# Side-chain replacements in a nanobody against a HigA2-like protein

The target was a HigA2-like helix-turn-helix domain-containing protein from Pseudomonadota, possibly a single domain of a longer chain. The site took in its N-terminal strand and several helices and loops, with both hydrophobic and basic side chains on offer.

Target sequence: MSVEHITPAGGNIFADLGFAPEEAANLLVRAQLMRELSSILKTRFSTQEEAATALDVSQARISDLYRGKIGRFTVDMLINLLSRVGRSVEVHIKAAA

Starting nanobody (VHH): QVQLAESGGGLVQAGGSLRLSCAASGRIDDFNVMGWFRQAPGKERDFVAGILWDENLTYYADSVKGRFTITRDNYKNTLYLQMDSLKPEDTAVYYCKGVRINIPTGTFASVWGQGTLVTVSS

Predicted structure:
Amino acid sequence: MSVEHITPAGGNIFADLGFAPEEAANLLVRAQLMRELSSILKTRFSTQEEAATALDVSQARISDLYRGKIGRFTVDMLINLLSRVGRSVEVHIKAAA
Amino acid sequence: QVQLAESGGGLVQAGGSLRLSCAASGRIDDFNVMGWFRQAPGKERDFVAGILWDENLTYYADSVKGRFTITRDNYKNTLYLQMDSLKPEDTAVYYCKGVRINIPTGTFASVWGQGTLVTVSS
């Protein structure tokens, strides 16, 4: 039986999948940065090759991004890539519920 | 849509071993995360073990660490759970779950198998 699950605001899909709280928090931020980067690249470029050239990364890296290969990215890497497309990252820290 | 089917459950004595299999009807590596869950009678479905598929990064519930081993086989399109040193409290229906994360939309889709019963007798 197939079930589609949309992550609600304030939720953490990685916690729901059994990741430890520290790891789930990191993965959630990583996924959010990957989503923002992916949105920008898909808006600006027609092909993955064009996006890869613009970011000075391999086309395989862009494919991994679009395919959600979250374990192949770090927060550091994603902040750098967003900077290359003209986005600065602003951090807001709030208390865990 | 990819479907998952578990097998390998059965009756086993405490201290024994079983290996569960989860076969996919399509490409199993389309899932970003896979895992095993279990549901004992009258209880909620609990996490057992998971794997971040392409990175072969595994993680376990504390109650099974050191006794259970999750592994993958992309070639056979199959996820496994090796269960050793089984205890009566491991008795449950075991479910395989696959998750595909759609980063551009911020969504995910999950697929559950139908489950396989494991009974551990004392």
């Amino acid at each position: 039986m197939s079930v589609e699950h949309i992550t609600p605001a304030g939720g953490n899909i990685f916690a729901d999948l059994g990741f430890a709280p520290e790891e789930a928090a990191n993965l959630l931020v990583r996924a959010q940065l990957m989503r923002e980067l992916s949105s920008i690249l898909k808006t600006r470029f027609s092909t993955q090759e064009e996006a890869a050239t613009a970011l000075d990364v391999s086309q395989a890296r862009i494919s991994d991004l679009y395919r959600g290969k979250i374990g192949r990215f770090t927060v550091d890497m994603l902040i750098n890539l967003l900077s290359r497309v003209g986005r600065s990252v602003e951090v807001h820290i709030k208390a865990a519920a | 849509q990819v479907q998952l089917a578990e097998s390998g459950g059965g009756l086993v004595q405490a201290g024994g071993s079983l290996r569960l299999s989860c076969a996919a009807s399509g490409r199993i590596d389309d899932f970003n995360v896979m895992g095993w869950f279990r549901q004992a009678p009258g209880k909620e479905r609990d996490f057992v073990a998971g794997i971040l598929w392409d990175e072969n990064l595994t993680y376990y519930a504390d109650s099974v660490k050191g006794r259970f081993t999750i592994t993958r086989d992309n070639y056979k399109n199959t996820l496994y759970l090796q269960m050793d040193s089984l205890k009566p409290e491991d008795t449950a229906v075991y479910y395989c779950k696959g998750v595909r994360i759609n980063i551009p939309t911020g969504t995910f889709a999950s697929v559950w198998g139908q489950g396989t019963l494991v009974t551990v007798s004392s």

All structures and outcomes here were computed, and none was measured. Numbering runs sequentially along each chain and follows no antibody scheme. Each mutant was made from, and compared with, the best design so far, called the template. All replacements were in the nanobody.

## I103Y and T105Y

In CDR3, I103 lay against target A31, M34, R35 and G68, while T105 only grazed R35. The mutant was a poorer predicted binder. Both tyrosines merely brushed R35, the nanobody shifted, and its Y59 lost a hydrogen bond to the target backbone. A long, polar-tipped ring may have fitted poorly where isoleucine had sat.

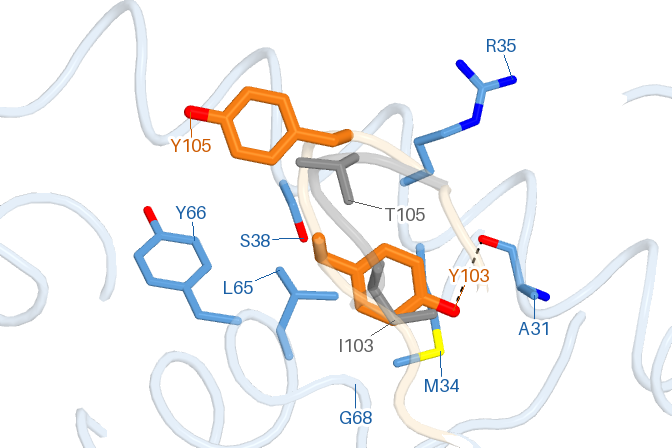
I103Y and T105Y near target A31, M34, R35 and G68, with old side chains gray, new ones orange and target residues blue. These views use one predicted model apiece and draw its polar contacts as dashes; the text follows the consensus of the predictions, so the two can differ.

## N32D and D54E

N32 in CDR1 hydrogen-bonded to the backbone of target R67 and G68, and D54 in CDR2 formed a salt bridge with target K69. This pair was inferior by the score. D32 took over K69 and E54 reached target R72, but the backbone bonds were gone. Aspartate lacks asparagine's donor group, and the extra charge pairing apparently did not compensate.

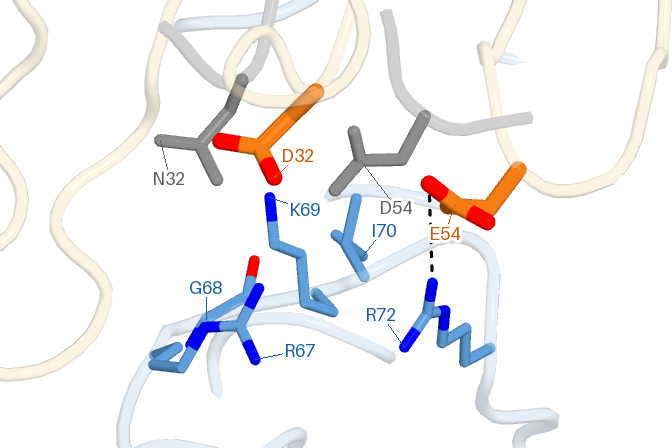
N32D and D54E beside target R67, G68, K69 and R72.

## I103S and S110E

These CDR3 replacements removed I103 from its patch around target M34 and enlarged S110, which skimmed target S2 and V3. The result was a poorer predicted binder. E110 gained hydrogen bonds to target H5 and T7, but S103 held no lasting contact and the nanobody moved. Lost hydrophobic burial probably outweighed the polar gains.

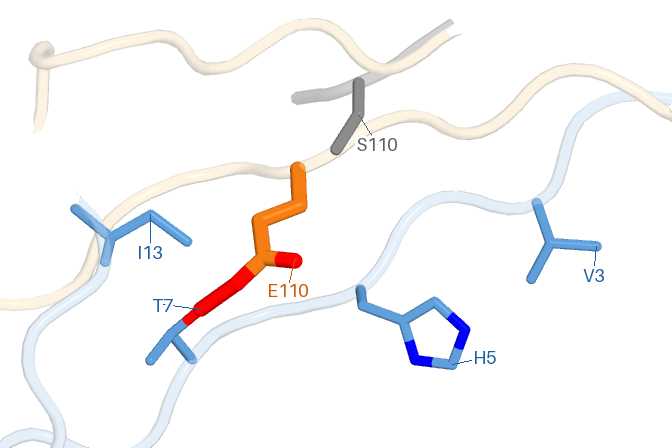
S110E with target V3, H5, T7 and I13.

## D29E and F108I

D29 in CDR1 hardly reached target K69, whereas F108 in CDR3 covered target H5, I6 and I13. The mutant was probably inferior by the score. E29 made a backbone hydrogen bond to K69, and I108 met target E4, I6 and I13 but left H5. Losing the ring against that histidine may have cost something.

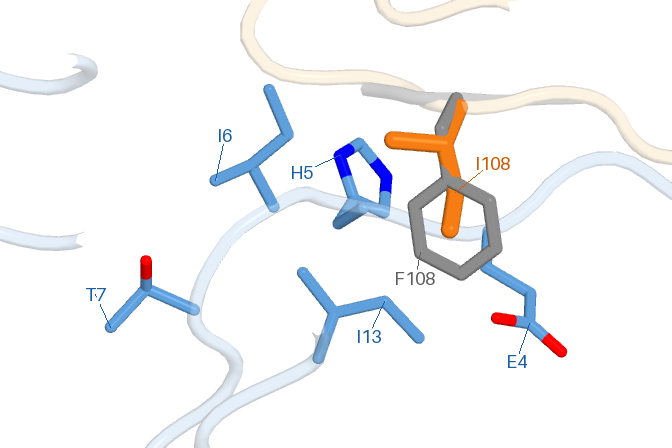
F108I among target E4, H5, I6 and I13.

## E55L and F108T

E55 in CDR2 rested on target G71 and R72, and F108 on H5, I6 and I13. Replacing both gave a far poorer predicted binder. No reliable binding arrangement emerged, so there were no new contacts to interpret. Removing an acid near arginine and an aromatic anchor together may have weakened two separate footholds.

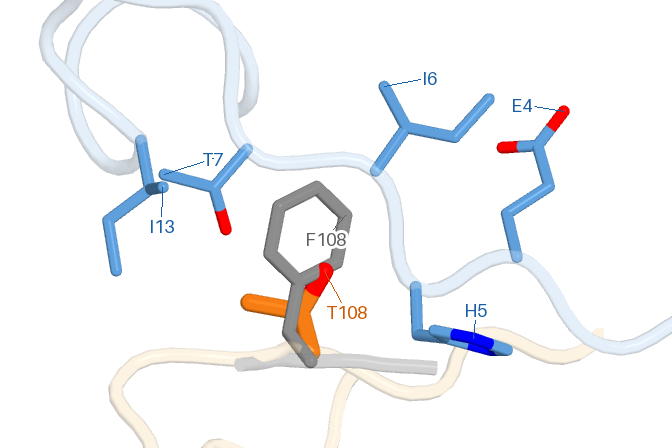
F108T and target H5, I6 and I13.

## I103F and F108S

Here the ring covering target H5, I6 and I13 was removed, and another replaced I103 beside target A31, M34, R35 and G68. By the score, this was inferior. F103 kept only A31 and G68, while S108 touched I13 and bonded backbone to backbone with target T7. The nanobody shifted, suggesting that neither newcomer filled its predecessor's space well.

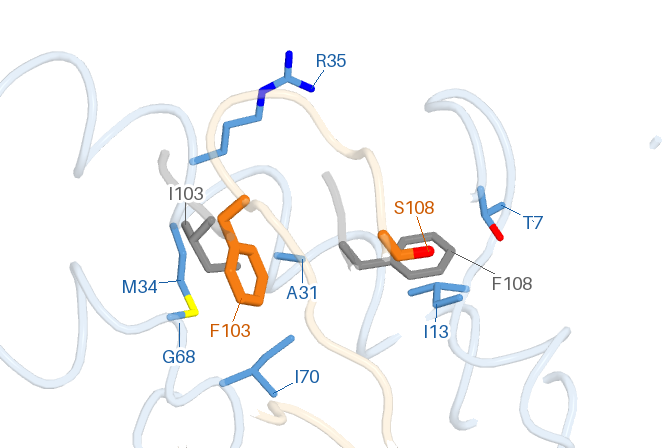
I103F and F108S near target T7, I13, A31 and G68.

## N32T and I101V

N32 bonded to the backbone of target R67 and G68, and I101 in CDR3 leaned on target F14. The mutant came out a poorer predicted binder. T32 kept the G68 bond and touched target I70 but lost R67, while V101 traded F14 for G68. Valine was perhaps too short to reach the ring.

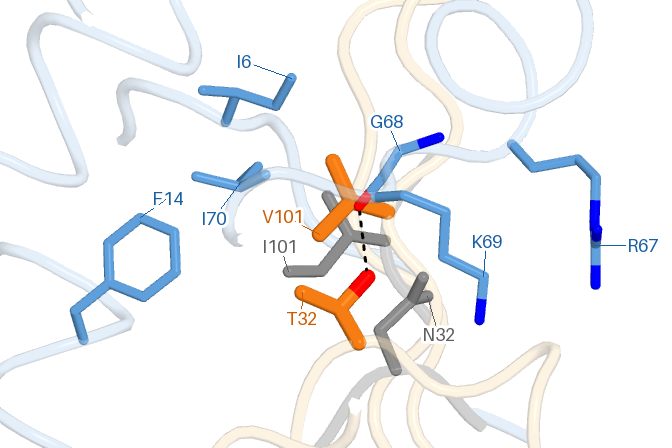
N32T and I101V with target F14, R67, G68 and I70.

## I101P and G106I

Within CDR3, I101 contacted target F14, and G106 sat at the fringe of target R35. This combination was far inferior by the score and yielded no trustworthy model of the complex. Proline restricts the backbone and replacing glycine removes flexibility, so either could have distorted the loop.

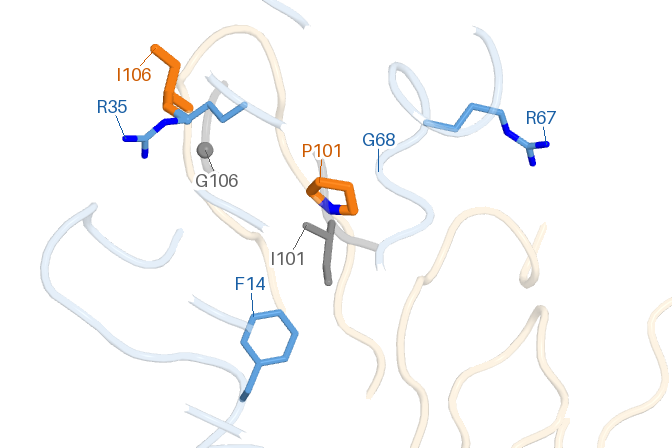
I101P and G106I alongside target F14 and R35.

## E55D and Y59H

In CDR2, E55 touched target G71 and R72, while Y59 lay over target G18 and F19 and hydrogen-bonded to the L17 backbone. A poorer predicted binder resulted. D55 reached only G71, but H59 preserved tyrosine's contacts. The shorter acid or smaller ring may have been responsible, though the contacts did not settle which.

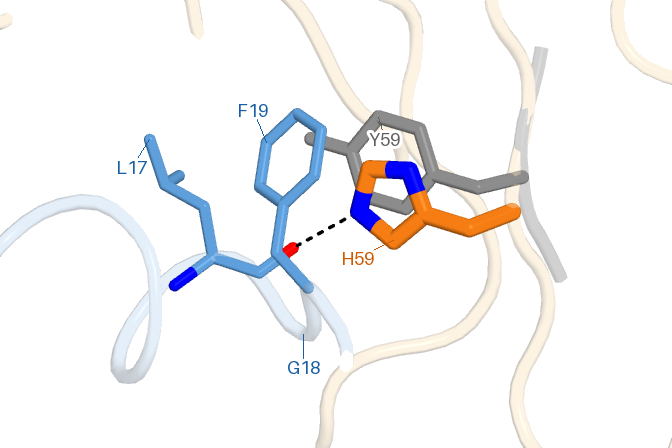
Y59H against target L17, G18 and F19.

## Y59I and S110T

Y59 bonded to the target L17 backbone and covered G18 and F19, and S110 lightly touched target S2 and V3. The mutant was inferior by the score. T110 gained a backbone hydrogen bond with S2. I59 still covered G18 and F19 but had no polar group for L17, a plausible cost.

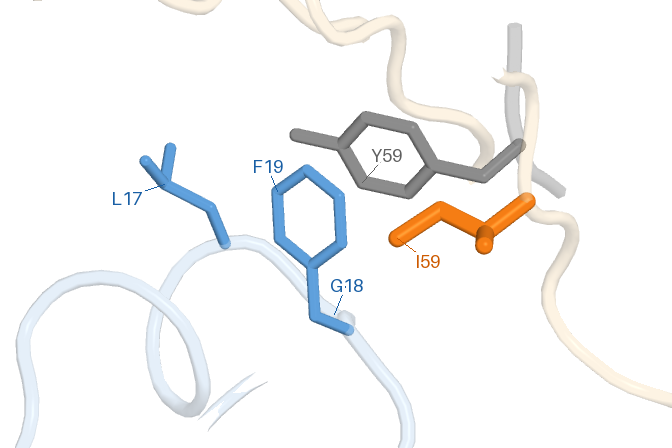
Y59I beside target L17, G18 and F19.

## G106I and F108Y

G106 scarcely met target R35, and F108 sat on target H5, I6 and I13. This mutant was a better predicted binder and became the template. I106 nestled against target I13, A31, Q32 and R35. Y108 contacted H5, I13 and L17, with a backbone hydrogen bond to H5, and the nanobody's D30 gained a salt bridge to target R67.

Isoleucine likely filled space that glycine had left empty while tyrosine preserved the ring, though their contributions were not separated. In hindsight, proline became the likelier culprit in the I101P and G106I mutant.

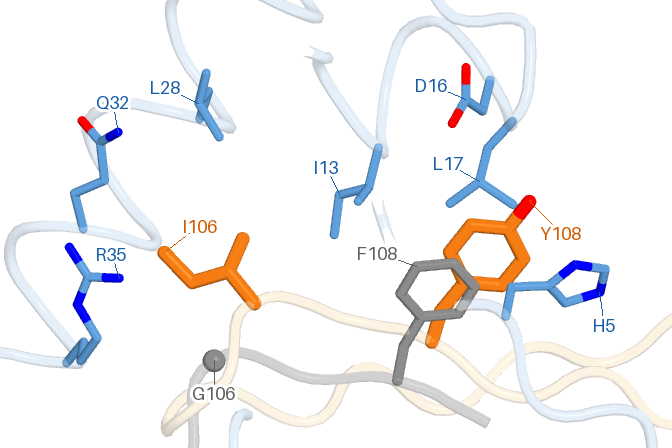
G106I and F108Y among target H5, I13, L17, Q32 and R35.

## D54Q and L57Y

In the new template, D54 formed salt bridges with target K69 and R72 and touched G71, while L57 in CDR2 grazed target F19 and E23. The score was essentially unchanged, and the template was kept. Q54 only rested against K69, but Y57 hydrogen-bonded to E23, possibly offsetting the lost charge pairs.

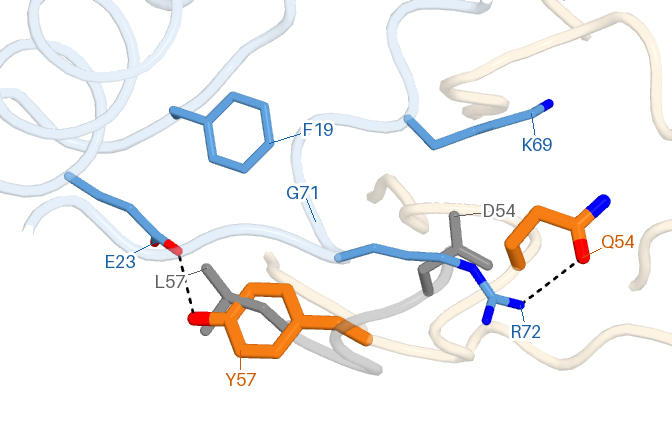
D54Q and L57Y with target E23, K69 and R72.

## D54W and Y59W

Tryptophans replaced D54, the partner of target K69 and R72, and Y59, which bonded to the target L17 backbone. The mutant was a far poorer predicted binder. W54 touched only K69, and W59 moved its hydrogen bond to target G18. Since glutamine had been tolerated at 54, bulk may have mattered more than lost charge.

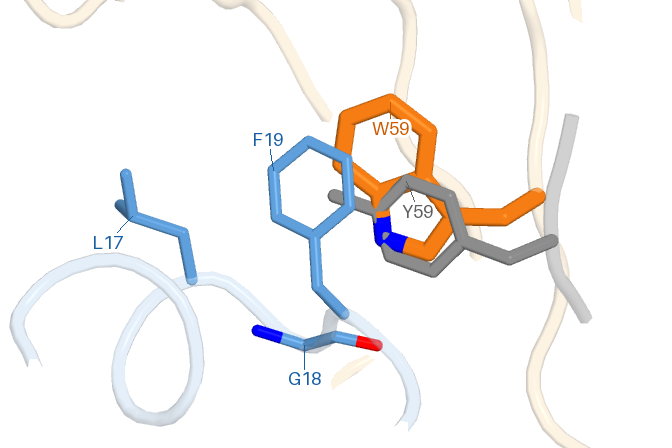
Y59W over target L17, G18 and F19.

## F31L and E55N

F31 in CDR1 barely reached target K69, while E55 now paired with target R30 and touched G71. This pair proved superior by the score and was carried forward. L31 remained peripheral. N55 gave up the salt bridge but hydrogen-bonded to the G71 backbone, and the neighboring D54 gained a bond to the target I70 backbone. A short amide may have suited this exposed backbone, although L31 could have helped by reshaping CDR1.

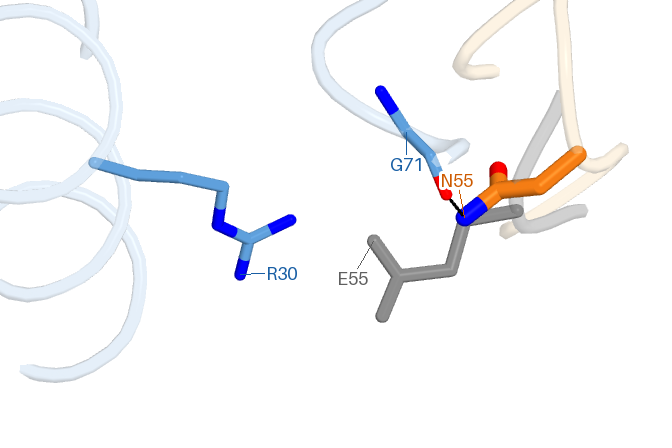
E55N near target R30 and G71.

## I106K and T107L

I106 sat among target I13, A31, Q32 and R35, while T107 hydrogen-bonded to target E4 and touched H5 and I6. The mutant was far inferior by the score. K106 made a backbone bond with target A9 but abandoned most of the patch and placed positive charge beside R35. L107 touched target I6 and P8 without the E4 bond. Repulsion and lost packing were both likely contributors.

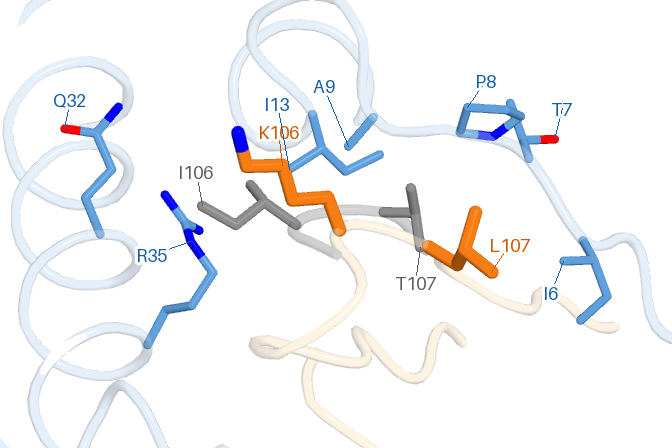
I106K and T107L with target I6, P8, A9 and R35.

## D54Y and I101L

D54 engaged target K69 through R72, including backbone hydrogen bonds to I70 and G71, and I101 contacted target F14 and L17. These replacements made a far poorer predicted binder. Y54 bonded to K69 and touched R72 but lost the backbone bonds, while L101 kept F14 and exchanged L17 for I70. As with tryptophan, a large ring at 54 seemed ill suited to this spot.

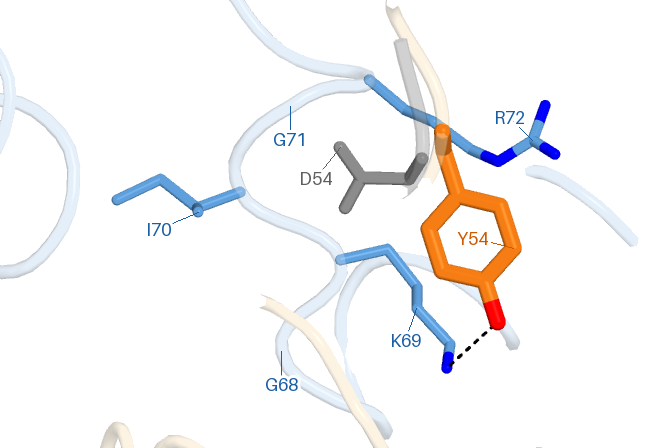
D54Y beside target K69, I70, G71 and R72.

## L52I and P104E

L52 in CDR2 touched target G71, and P104 in CDR3 only skirted target R35. The mutant was a better predicted binder and took over as the template. I52 lay against target F19, and E104 formed a salt bridge with target K42. The nanobody's N32 also bonded to the target R67 backbone again. Either the hydrophobic contact or the added charge pair could have driven the gain.

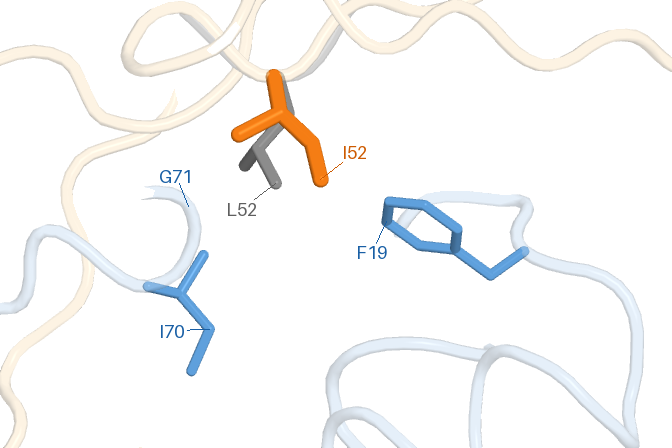
L52I with target F19, I70 and G71.

## D30E and A109D

D30 held a salt bridge with target R67, and A109 in CDR3 brushed target V3 and E4. Predicted binding stayed about level, so the template remained. E30 lost the bridge, but the neighboring D29 picked it up, and D109 hydrogen-bonded to target H5. The adjacent CDR1 acids seemed able to cover for each other.

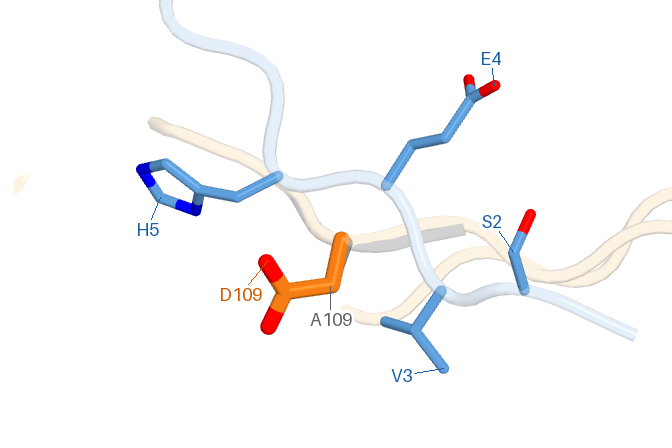
A109D near target V3, E4 and H5.

## D29N and V99A

D29 made backbone hydrogen bonds to target R67 and K69, and V99 in CDR3 touched target L17. By the score, the mutant was comparable to the template, which was retained. N29 kept both bonds and A99 still met L17. Bonds made through the backbone presumably had little need of the charge at 29.

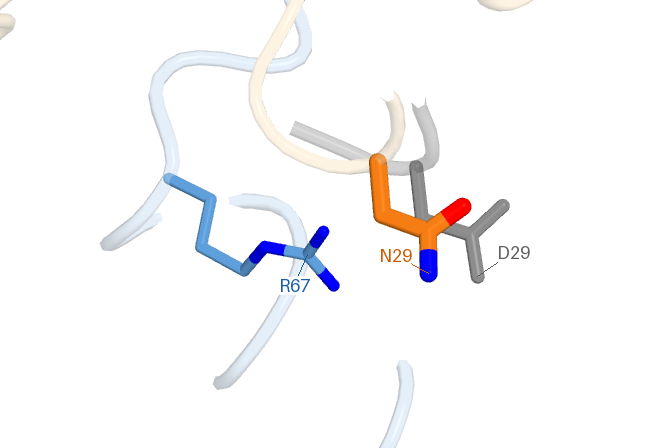
D29N next to target R67.

## The resulting design

The best design overall was the L52I and P104E mutant, which also carried G106I, F108Y, F31L and E55N. It was a far better predicted binder than the starting nanobody, with a confidently modelled interface.

Final sequence: QVQLAESGGGLVQAGGSLRLSCAASGRIDDLNVMGWFRQAPGKERDFVAGIIWDNNLTYYADSVKGRFTITRDNYKNTLYLQMDSLKPEDTAVYYCKGVRINIETITYASVWGQGTLVTVSS

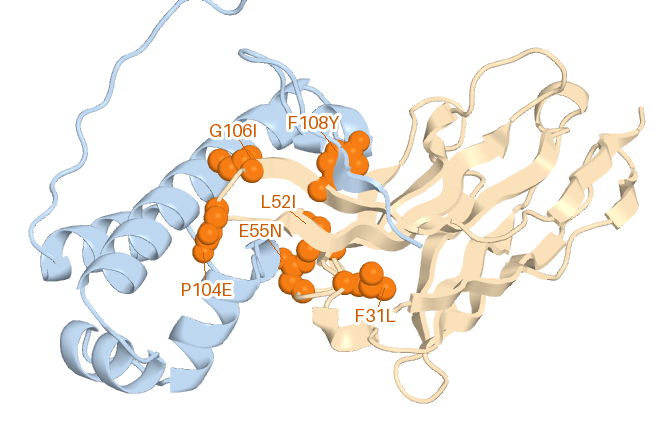
The whole final complex, with the target pale blue, the nanobody pale orange and side chains that differ from the start as orange spheres.

## What the predictions favored at this site

Replacements came in pairs, so these preferences are inferences. The predictions favored a hydrophobic CDR3, with I101 on target F14, I103 on A31 and M34, I106 between I13 and R35, and an aromatic residue at 108 against H5 and I13. At the edge, E104 complemented target K42.

Along target R67 to R72, they favored compact polar side chains: N32, D54 and N55 for backbone hydrogen bonds, and acids at 30 and 54 for R67 and K69. Around target L17 to F19, they favored nonpolar contact from the nanobody's V33, F47 and I52, with Y59 supplying both a ring and a hydrogen bond.

The main things to avoid, as predicted, were bulky aromatics at 54, lysine at 106 beside target R35, proline at 101, and small side chains at 108. Every mutant that replaced Y59, I101 or I103 also fell behind its template, even when it gained contacts elsewhere.